Designing a minibinder against an EthD domain-containing protein

The binder covers a surface of the target made of a strand, a neighbouring helix and a loop, where hydrophobic side chains sit among charged ones. The target is an EthD domain-containing protein from Actinomycetota, possibly just one domain of it. The binder is a helical miniprotein of 64 residues.

Target sequence: MRYDLTPATSEDPVTKIVWLLKKSDHLTTEEFQDWWLHSHAPHARKAPGLKRYVINFARQVDDLAGRPTTPCDWDGVAEQWFDDDEALNAAYSRPVSSDIRADTMAHVSRLERIIVREIDIEPIPDS

Starting binder: MTLAELFDEFFRMAANGATREELYDYLEEIQRFARRNPSGDEAEIDAAYDAKWLAFDTISPAPR

Backbone model:
């Protein structure tokens, strides 16, 4: 007699929100990145139901595959994962103290969000 | 003009079909005004925060 301990598949639904942020115009990029990593993220990581949290700081790349690039209007991207839409809604329905809300809004001049259904496409390995 | 009146104008512009860039530009002016005219009143701070959040929601495209 064998136990089937098949783990949950990568096909299980995953709810993900993606935030695009632009720094307030009175901040340097270094000040904005330091605030996000060391002041904001310690608060944001406490969201109930949050399963994974990734910060992506924008980098300037002068050339991409022989094509010049233009500067990006965004300073960073946050990615946050939840088990489902109910968990996402619960996390974002929770009151946040006035101090934290004001601090966040003081550092950000543009803020957009995308709620996504993430699909992981396995690349073909190099031979 | 008060901060509340500035946000009222923002939402009027949005309702009248201002572009995303026009709305972001006006919101940036509101944010500069707020930095130059800080409030010591918690209710005013909370209201301004709520208005700024709603402004971002108004500009932000919804996926689908």
């Amino acid at each position: 007699m064998r136990y089937d301990l098949t783990p949950a598949t990568s096909e299980d639904p995953v709810t993900k929100i993606v935030w695009l942020l632009k720094k307030s115009d009175h901040l340097t990029t270094e000040e904005f990145q330091d605030w996000w990593l060391h002041s904001h993220a310690p608060h944001a990581r406490k969201a109930p139901g949050l399963k994974r949290y990734v910060i992506n700081f924008a980098r300037q790349v002068d050339d991409l595959a022989g094509r010049p690039t233009t500067p990006c209007d965004w300073d960073g991207v946050a990615e946050q994962w939840f088990d489902d839409d109910e968990a996402l809604n619960a996390a974002y329905s929770r009151p946040v103290s006035s101090d934290i809300r004001a601090d966040t809004m003081a550092h950000v001049s543009r803020l957009e969000r995308i709620i996504v259904r993430e699909i992981d496409i396995e690349p073909i390995p190099d031979s | 003009m008060t901060l509340a009146e500035l946000f009222d104008e923002f939402f009027r512009m949005a309702a009248n079909g201002a572009t995303r860039e026009e709305l972001y530009d006006y919101l940036e002016e509101i944010q500069r005004f707020a930095r130059r005219n800080p409030s010591g009143d918690e209710a005013e701070i909370d209201a301004a925060y709520d208005a700024k959040w709603l402004a971002f929601d108004t500009i932000s495209p919804a996926p689908r």

Every structure and outcome here is a computed prediction, and nothing has been measured. At the start, the binder's second helix faces the target's Asp25, Arg110 and Glu112, while its third runs past Trp19, Arg101, Met105, Leu111 and Arg113. Each trial edits the binder and is compared with the baseline, meaning the best design so far.

Trial 1. Q: Is the R20Q/F56L variant predicted to bind better or worse than the baseline? A: Far worse. In the baseline, Arg20 on the second helix forms a salt bridge with the target's Glu112, and Phe56 on the third rests against the target's Met105, Ser109, Arg110 and Leu111. The edits remove a charge and an aromatic ring. The variant cannot be placed reliably, so their separate effects are unknown, and the baseline stays.

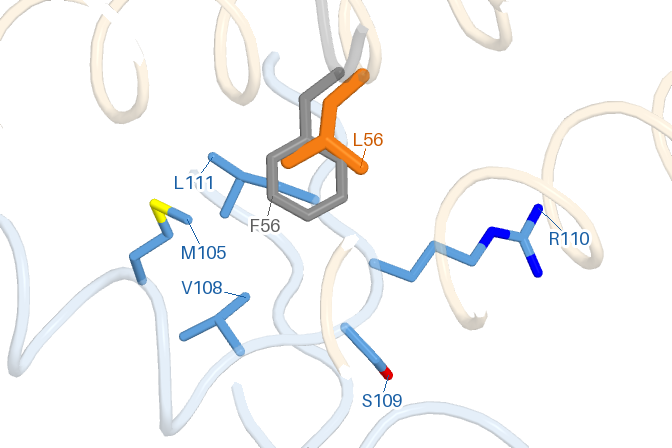
F56L beside the target's Met105 and Val108 to Leu111, with the old side chain gray, the new one orange and target residues blue. Only one of the repeated predictions is pictured each time, with dashes for its possible hydrogen bonds; some don't hold up in repeat predictions, and the text doesn't count them.

Trial 2. Q: What does Q31E/D46Q do to predicted affinity? A: Affinity increases. Gln31, on the second helix, only grazes the target, whereas Glu31 hydrogen-bonds to the target's Ser24. On the third helix, Gln46 gives up the hydrogen bond that Asp46 makes to the target's Ser98. The binder's Glu28 also gains salt bridges with the target's Lys22 and Arg110, which may contribute. Both edits enter the baseline.

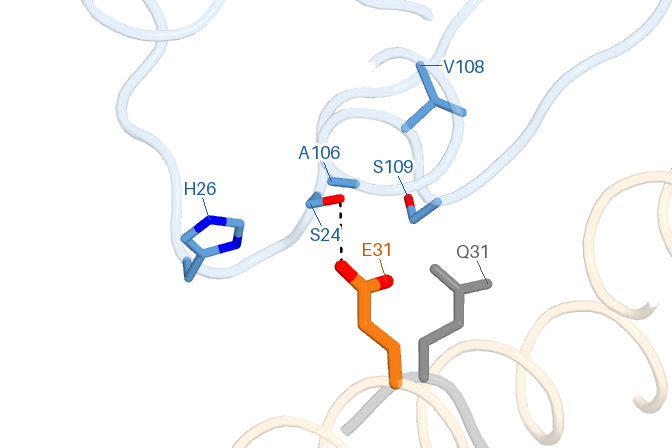
Q31E with the target's Ser24, His26, Val108 and Ser109.

Trial 3. Q: Does R32N/F56K leave predicted binding unchanged? A: No, it drops sharply, and no dependable bound structure emerges. Asn32, on the second helix, lacks the charge that pairs Arg32 with the target's Asp25. Lys56 puts a charge where a ring lies against the target's Met105 and Leu111, which is plausibly costly. Neither edit is kept.

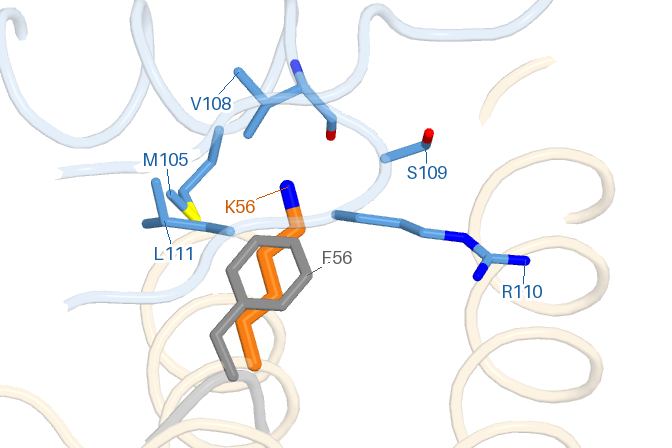
F56K, laid onto the earlier design's pose, with the target's Met105 and Val108 to Leu111.

Trial 4. Q: With R20K/P61N, is the binder expected to hold on more firmly? A: Yes, more firmly. Yet Lys20 only brushes the target's Glu112, where Arg20 makes a salt bridge, and Asn61 has no lasting contact, where Pro61 skims the target's Arg113. Other salt bridges disappear too. The contacts do not explain this gain, although replacing proline may ease the end of the third helix. Both edits carry forward.

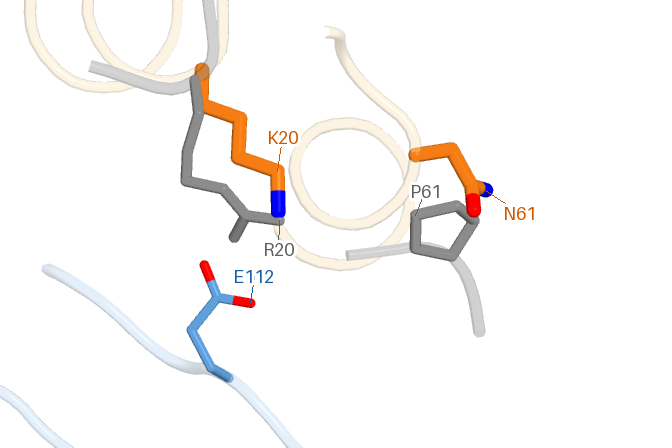
R20K/P61N with the target's Glu112.

Trial 5. Q: Is A48Y/S60N likely to strengthen modelled binding? A: Yes, likely. Position 48, on the third helix, stays clear of the target as either residue. Ser60 has no stable contact in the baseline, but Asn60 hydrogen-bonds to the backbone of the target's Leu111 and Arg113 and lies against Glu112 and Arg113. An amide can both donate and accept hydrogen bonds, which suits an exposed strand edge. Asn60 is the likelier cause, though it is not tested alone. Both edits are kept.

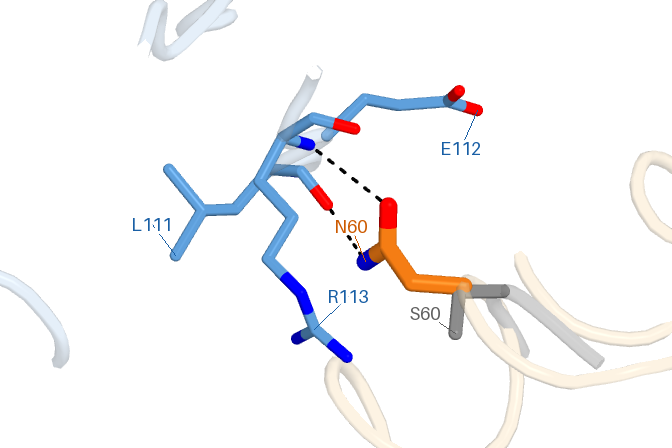
S60N with the target's Leu111, Glu112 and Arg113.

Trial 6. Q: Should E31Q/Y49T bind better or worse than the baseline in the model? A: Better. Glu31 by now just leans on the target's Ser109, and the restored glutamine adds a hydrogen bond to that residue's backbone. On the third helix, the smaller Thr49 keeps tyrosine's contacts with the target's Ala102 and Met105 but loses Ala106, suggesting that a large ring is unnecessary here. The binder's Glu28 regains its salt bridge to the target's Lys22. This variant becomes the baseline.

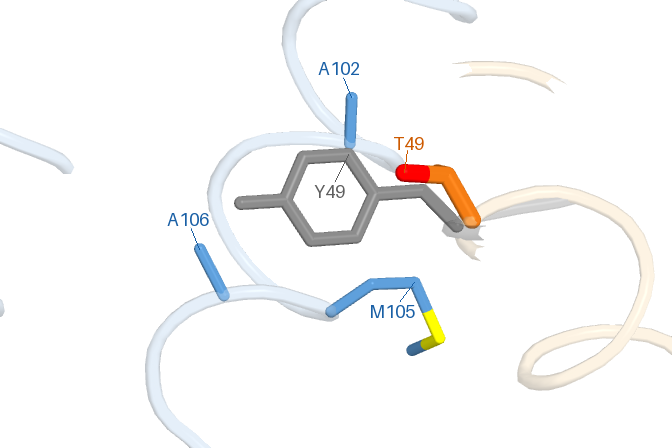
Y49T with the target's Ala102, Met105 and Ala106.

Trial 7. Q: How does Q31H/F56L affect computed affinity? A: Affinity decreases steeply, and the model finds no convincing way to seat the binder. Histidine replaces the amide that bonds to the backbone of the target's Ser109, and leucine replaces the ring covering Met105 and Val108 to Leu111. F56L is shared with trial 1, which casts suspicion on it without isolating it. The baseline stands.

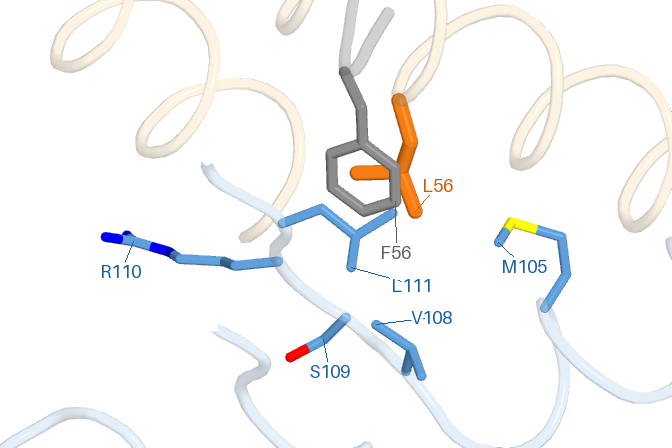
F56L with the target's Met105 and Val108 to Leu111.

Trial 8. Q: Is predicted binding unchanged by N60D/N61T? A: No, it goes down. Asp60 loses the hydrogen bonds to the backbone of the target's Leu111 and Arg113, and Thr61 loses one that Asn61 now makes to Arg113. Aspartate resembles asparagine in shape but cannot donate a hydrogen bond, and its charge may be unwelcome near the target's Glu112. Both asparagines stay.

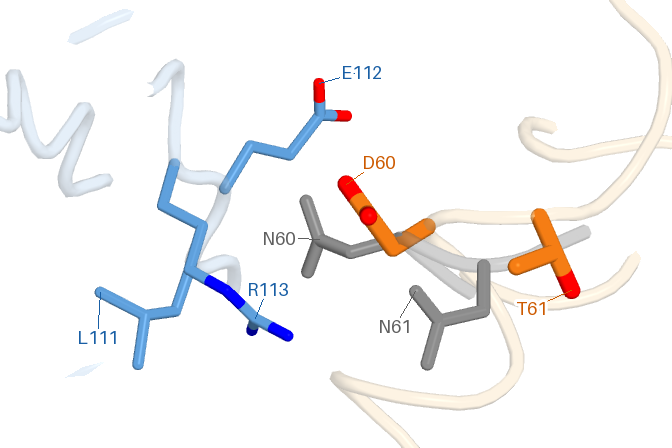
N60D/N61T with the target's Leu111, Glu112 and Arg113.

Trial 9. Q: Would R35A/N60R give a firmer predicted hold? A: No, a much weaker one. Ala35, on the second helix, gives up arginine's salt bridge with the target's Asp25 and its contact with His26. Arg60 loses the backbone hydrogen bonds and brings a positive charge beside the target's Arg113, whose salt bridge with the binder's Asp57 also vanishes. Lost attraction and added repulsion could both contribute. The edits are dropped.

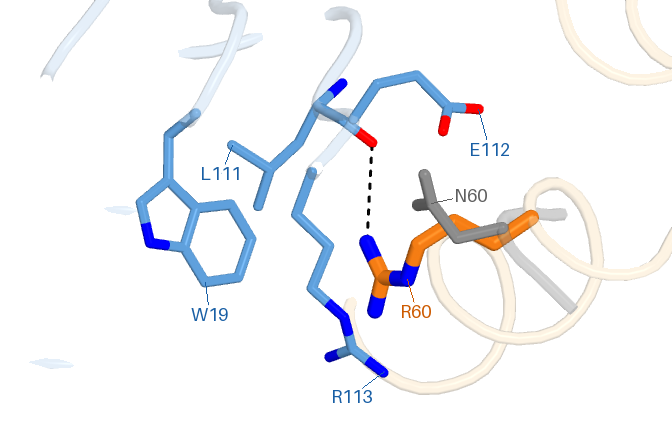
N60R with the target's Trp19, Leu111, Glu112 and Arg113.

Trial 10. Q: Is L27F/A51L likely to improve binding in the model? A: No, it probably weakens it greatly. Neither original residue touches the target consistently. Afterwards, Phe27 on the second helix just reaches the target's Ser109, and Leu51 on the third still makes no steady contact. The binder's Lys52 loses its hydrogen bond to the backbone of the target's Val108. The added bulk may disturb how the helices fit together, but the contacts cannot establish this. Neither edit is kept.

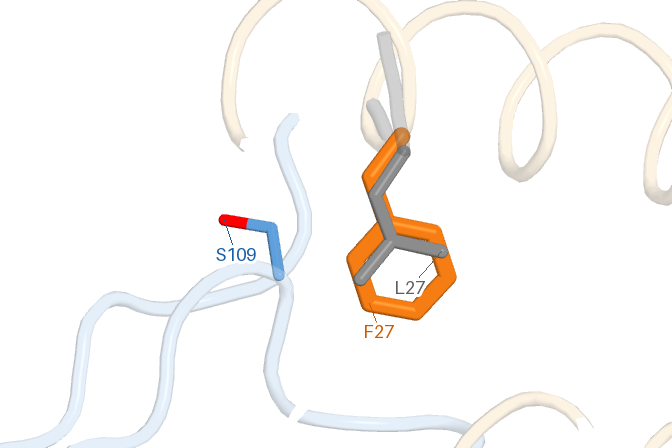
L27F with the target's Ser109.

Trial 11. Q: Does E28M/R32H come out better or worse than the baseline in predicted binding? A: Much worse. Glu28, on the second helix, forms salt bridges with the target's Lys22 and Arg110, while neutral Met28 merely rests against the target's Asp25. His32 keeps a hydrogen bond to that aspartate in place of arginine's salt bridge. Weaker charge pairing on this polar face is a reasonable explanation. The baseline is retained.

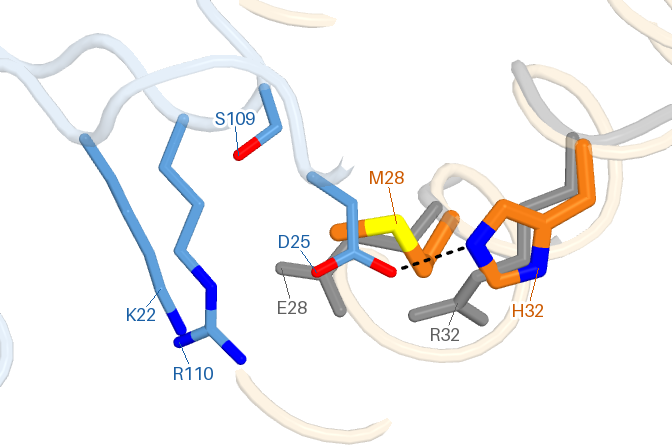
E28M/R32H with the target's Lys22, Asp25, Ser109 and Arg110.

Trial 12. Q: What is the predicted effect of Q31K/K52R on affinity? A: A large decrease. Lys31 loses the hydrogen bond to the backbone of the target's Ser109. On the third helix, Lys52 bonds to the backbone of the target's Met105 and Val108, whereas Arg52 only lies against Met105. The salt bridges from the binder's Glu28 and Arg32 also go, so the disruption extends beyond the edited sites. Both edits are discarded.

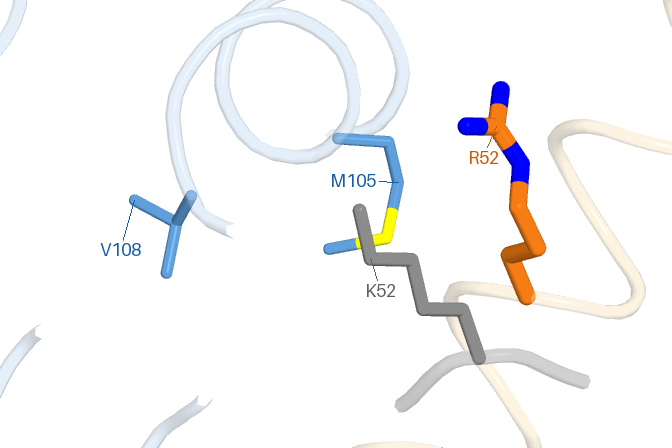
K52R with the target's Met105 and Val108.

Trial 13. Q: Does K20P/N60D leave modelled binding as it is? A: No, it falls a long way, with no trustworthy bound arrangement. In the baseline, Lys20 now forms a salt bridge with the target's Glu112. Proline removes that charge and can strain a helix, while Asp60 removes the amide that bonds to the target's strand. The milder loss with N60D in trial 8 hints that proline adds harm. The baseline stays.

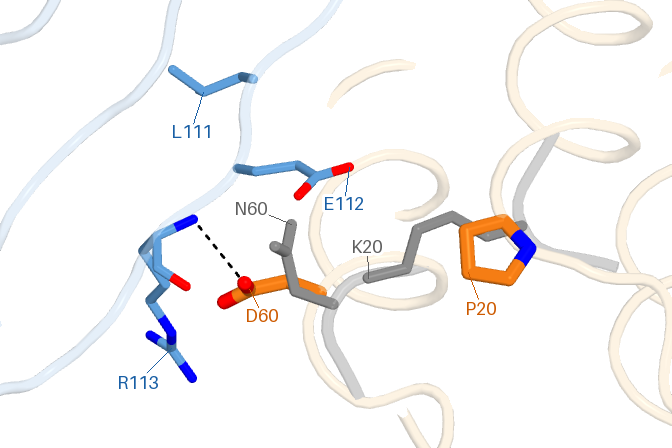
K20P/N60D with the target's Leu111, Glu112 and Arg113.

Trial 14. Q: Is the binder predicted to grip more firmly with E21W/Y24Q? A: No, less firmly. Both sites lie on the second helix. Trp21 loses glutamate's salt bridge to the target's Arg110 and finds no replacement. Gln24 still lies against Arg110, but exchanges tyrosine's hydrogen bonds to the target's Glu112 and Leu111 backbone for bonding to the Ser109 backbone. That exchange apparently does not cover the losses, and neither edit is kept.

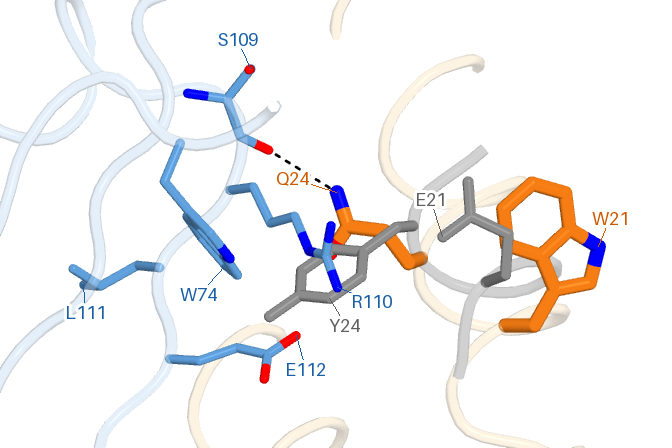
E21W/Y24Q with the target's Trp74 and Ser109 to Glu112.

Trial 15. Q: Are K20H/R32Y likely to strengthen predicted binding? A: No, they probably weaken it. His20 still touches the target's Glu112, with a hydrogen bond replacing the salt bridge. Tyr32 loses hold of the target's Asp25. Mostly neutral rings seem to serve these acidic partners less well, even though the binder's Arg64 picks up a salt bridge to Glu112. The baseline is unchanged.

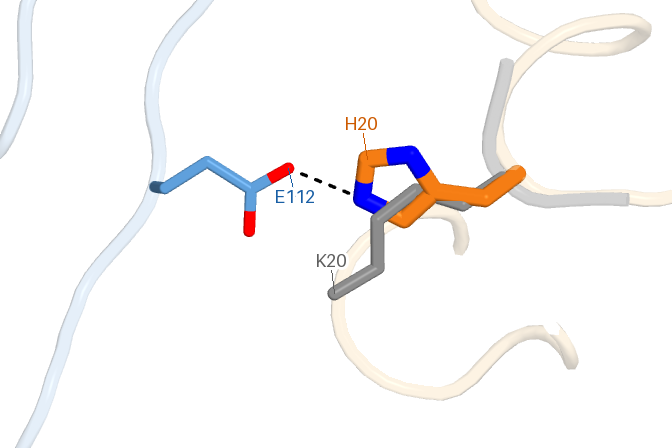
K20H with the target's Glu112.

Trial 16. Q: Is R32K/F56M expected to bind better or worse than the baseline? A: Far worse. Lys32 keeps the positive charge but loses the salt bridge to the target's Asp25, perhaps because it is shorter than arginine. Met56 touches the same target residues as Phe56, so its contacts reveal no defect, although a flexible chain may fit less snugly than a flat ring. Neither edit carries forward.

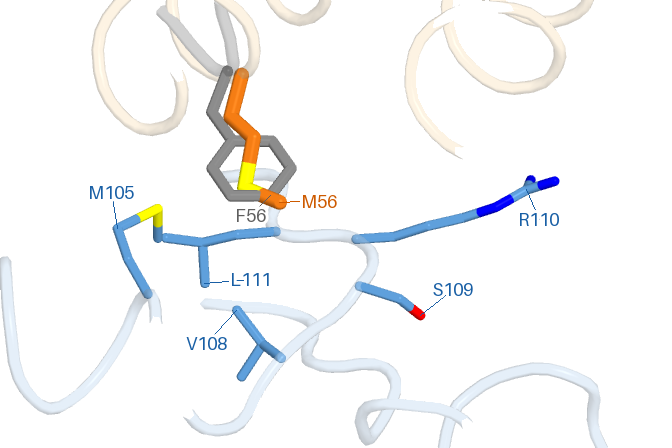
F56M with the target's Met105 and Val108 to Leu111.

Trial 17. Q: How does predicted affinity respond to Q46R/F56L? A: It decreases greatly. Gln46 has no lasting contact, whereas Arg46 hydrogen-bonds to the target's Ser98 and forms a salt bridge with Asp99. Leu56 keeps contact with the target's Met105 and Arg110 but loses Val108, Ser109 and Leu111. New polar contacts at the rim apparently cannot offset poorer packing at the centre. The baseline stands.

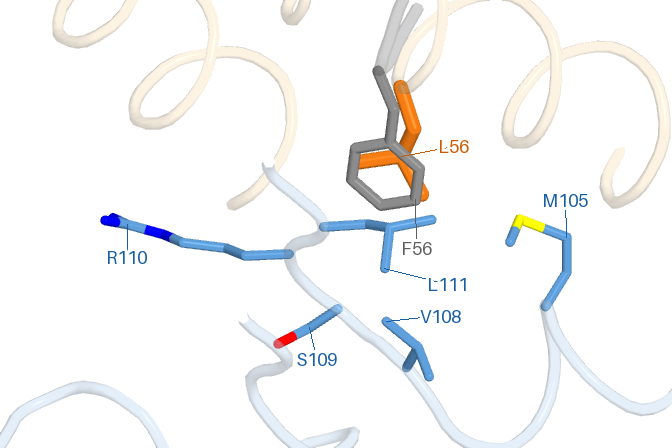
F56L with the target's Met105 and Val108 to Leu111.

Trial 18. Q: Does computed binding stay the same with E28R/K52R? A: No, it goes down sharply. Arg28 pairs with the target's Asp25 but abandons Lys22 and Arg110, and the binder's Gln31 loses touch with the target's Ser109. Arg52 this time retains the backbone hydrogen bonds to the target's Met105 and Val108. The charge reversal is thus the more visible suspect, although both variants containing Arg52 fare badly. Neither edit is kept.

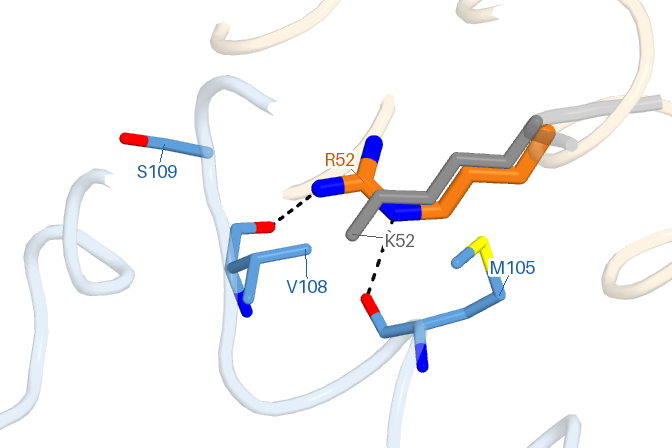
K52R with the target's Met105, Val108 and Ser109.

The best design overall comes from trial 6 and carries R20K/D46Q/A48Y/Y49T/S60N/P61N, with position 31 back at glutamine. It is predicted to bind far better than the start, and its interface is modelled with confidence.

Final binder: MTLAELFDEFFRMAANGATKEELYDYLEEIQRFARRNPSGDEAEIQAYTDAKWLAFDTINNAPR

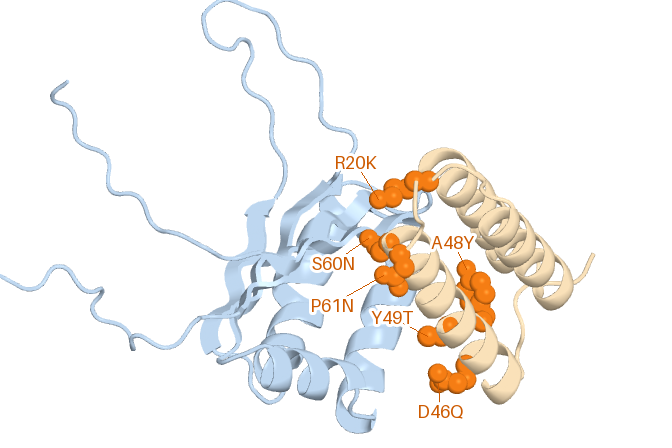
The final complex, with the target pale blue, the binder pale orange and side chains that differ from the start as orange spheres.

What does this target want from a binder? Since edits come in pairs, preferences at single positions are inferences. At the centre, the predictions favor Phe56 over the target's Met105 and Val108 to Leu111, as every variant replacing it fares far worse. Beside it, the binder's Trp53, never edited, meets the target's Trp19, Tyr92, Arg101 and Met105, and a small Thr49 suffices. Around this core they favor side chains that hydrogen-bond to the target's backbone: Tyr24, Gln31, Lys52 and Asn60.

They also favor matched charges. The binder's Glu21, Asp25 and Glu28 face the target's Arg110, with Glu28 also reaching Lys22. The binder's Arg32 and Arg35 face the target's Asp25, while Lys20 meets the target's Glu112 and Asp57 its Arg113. The predictions argue against losing the ring at binder position 56, the acid at 28 or the arginine at 32, and against a charge at 60, proline at 20 or added bulk at 27 and 51 together.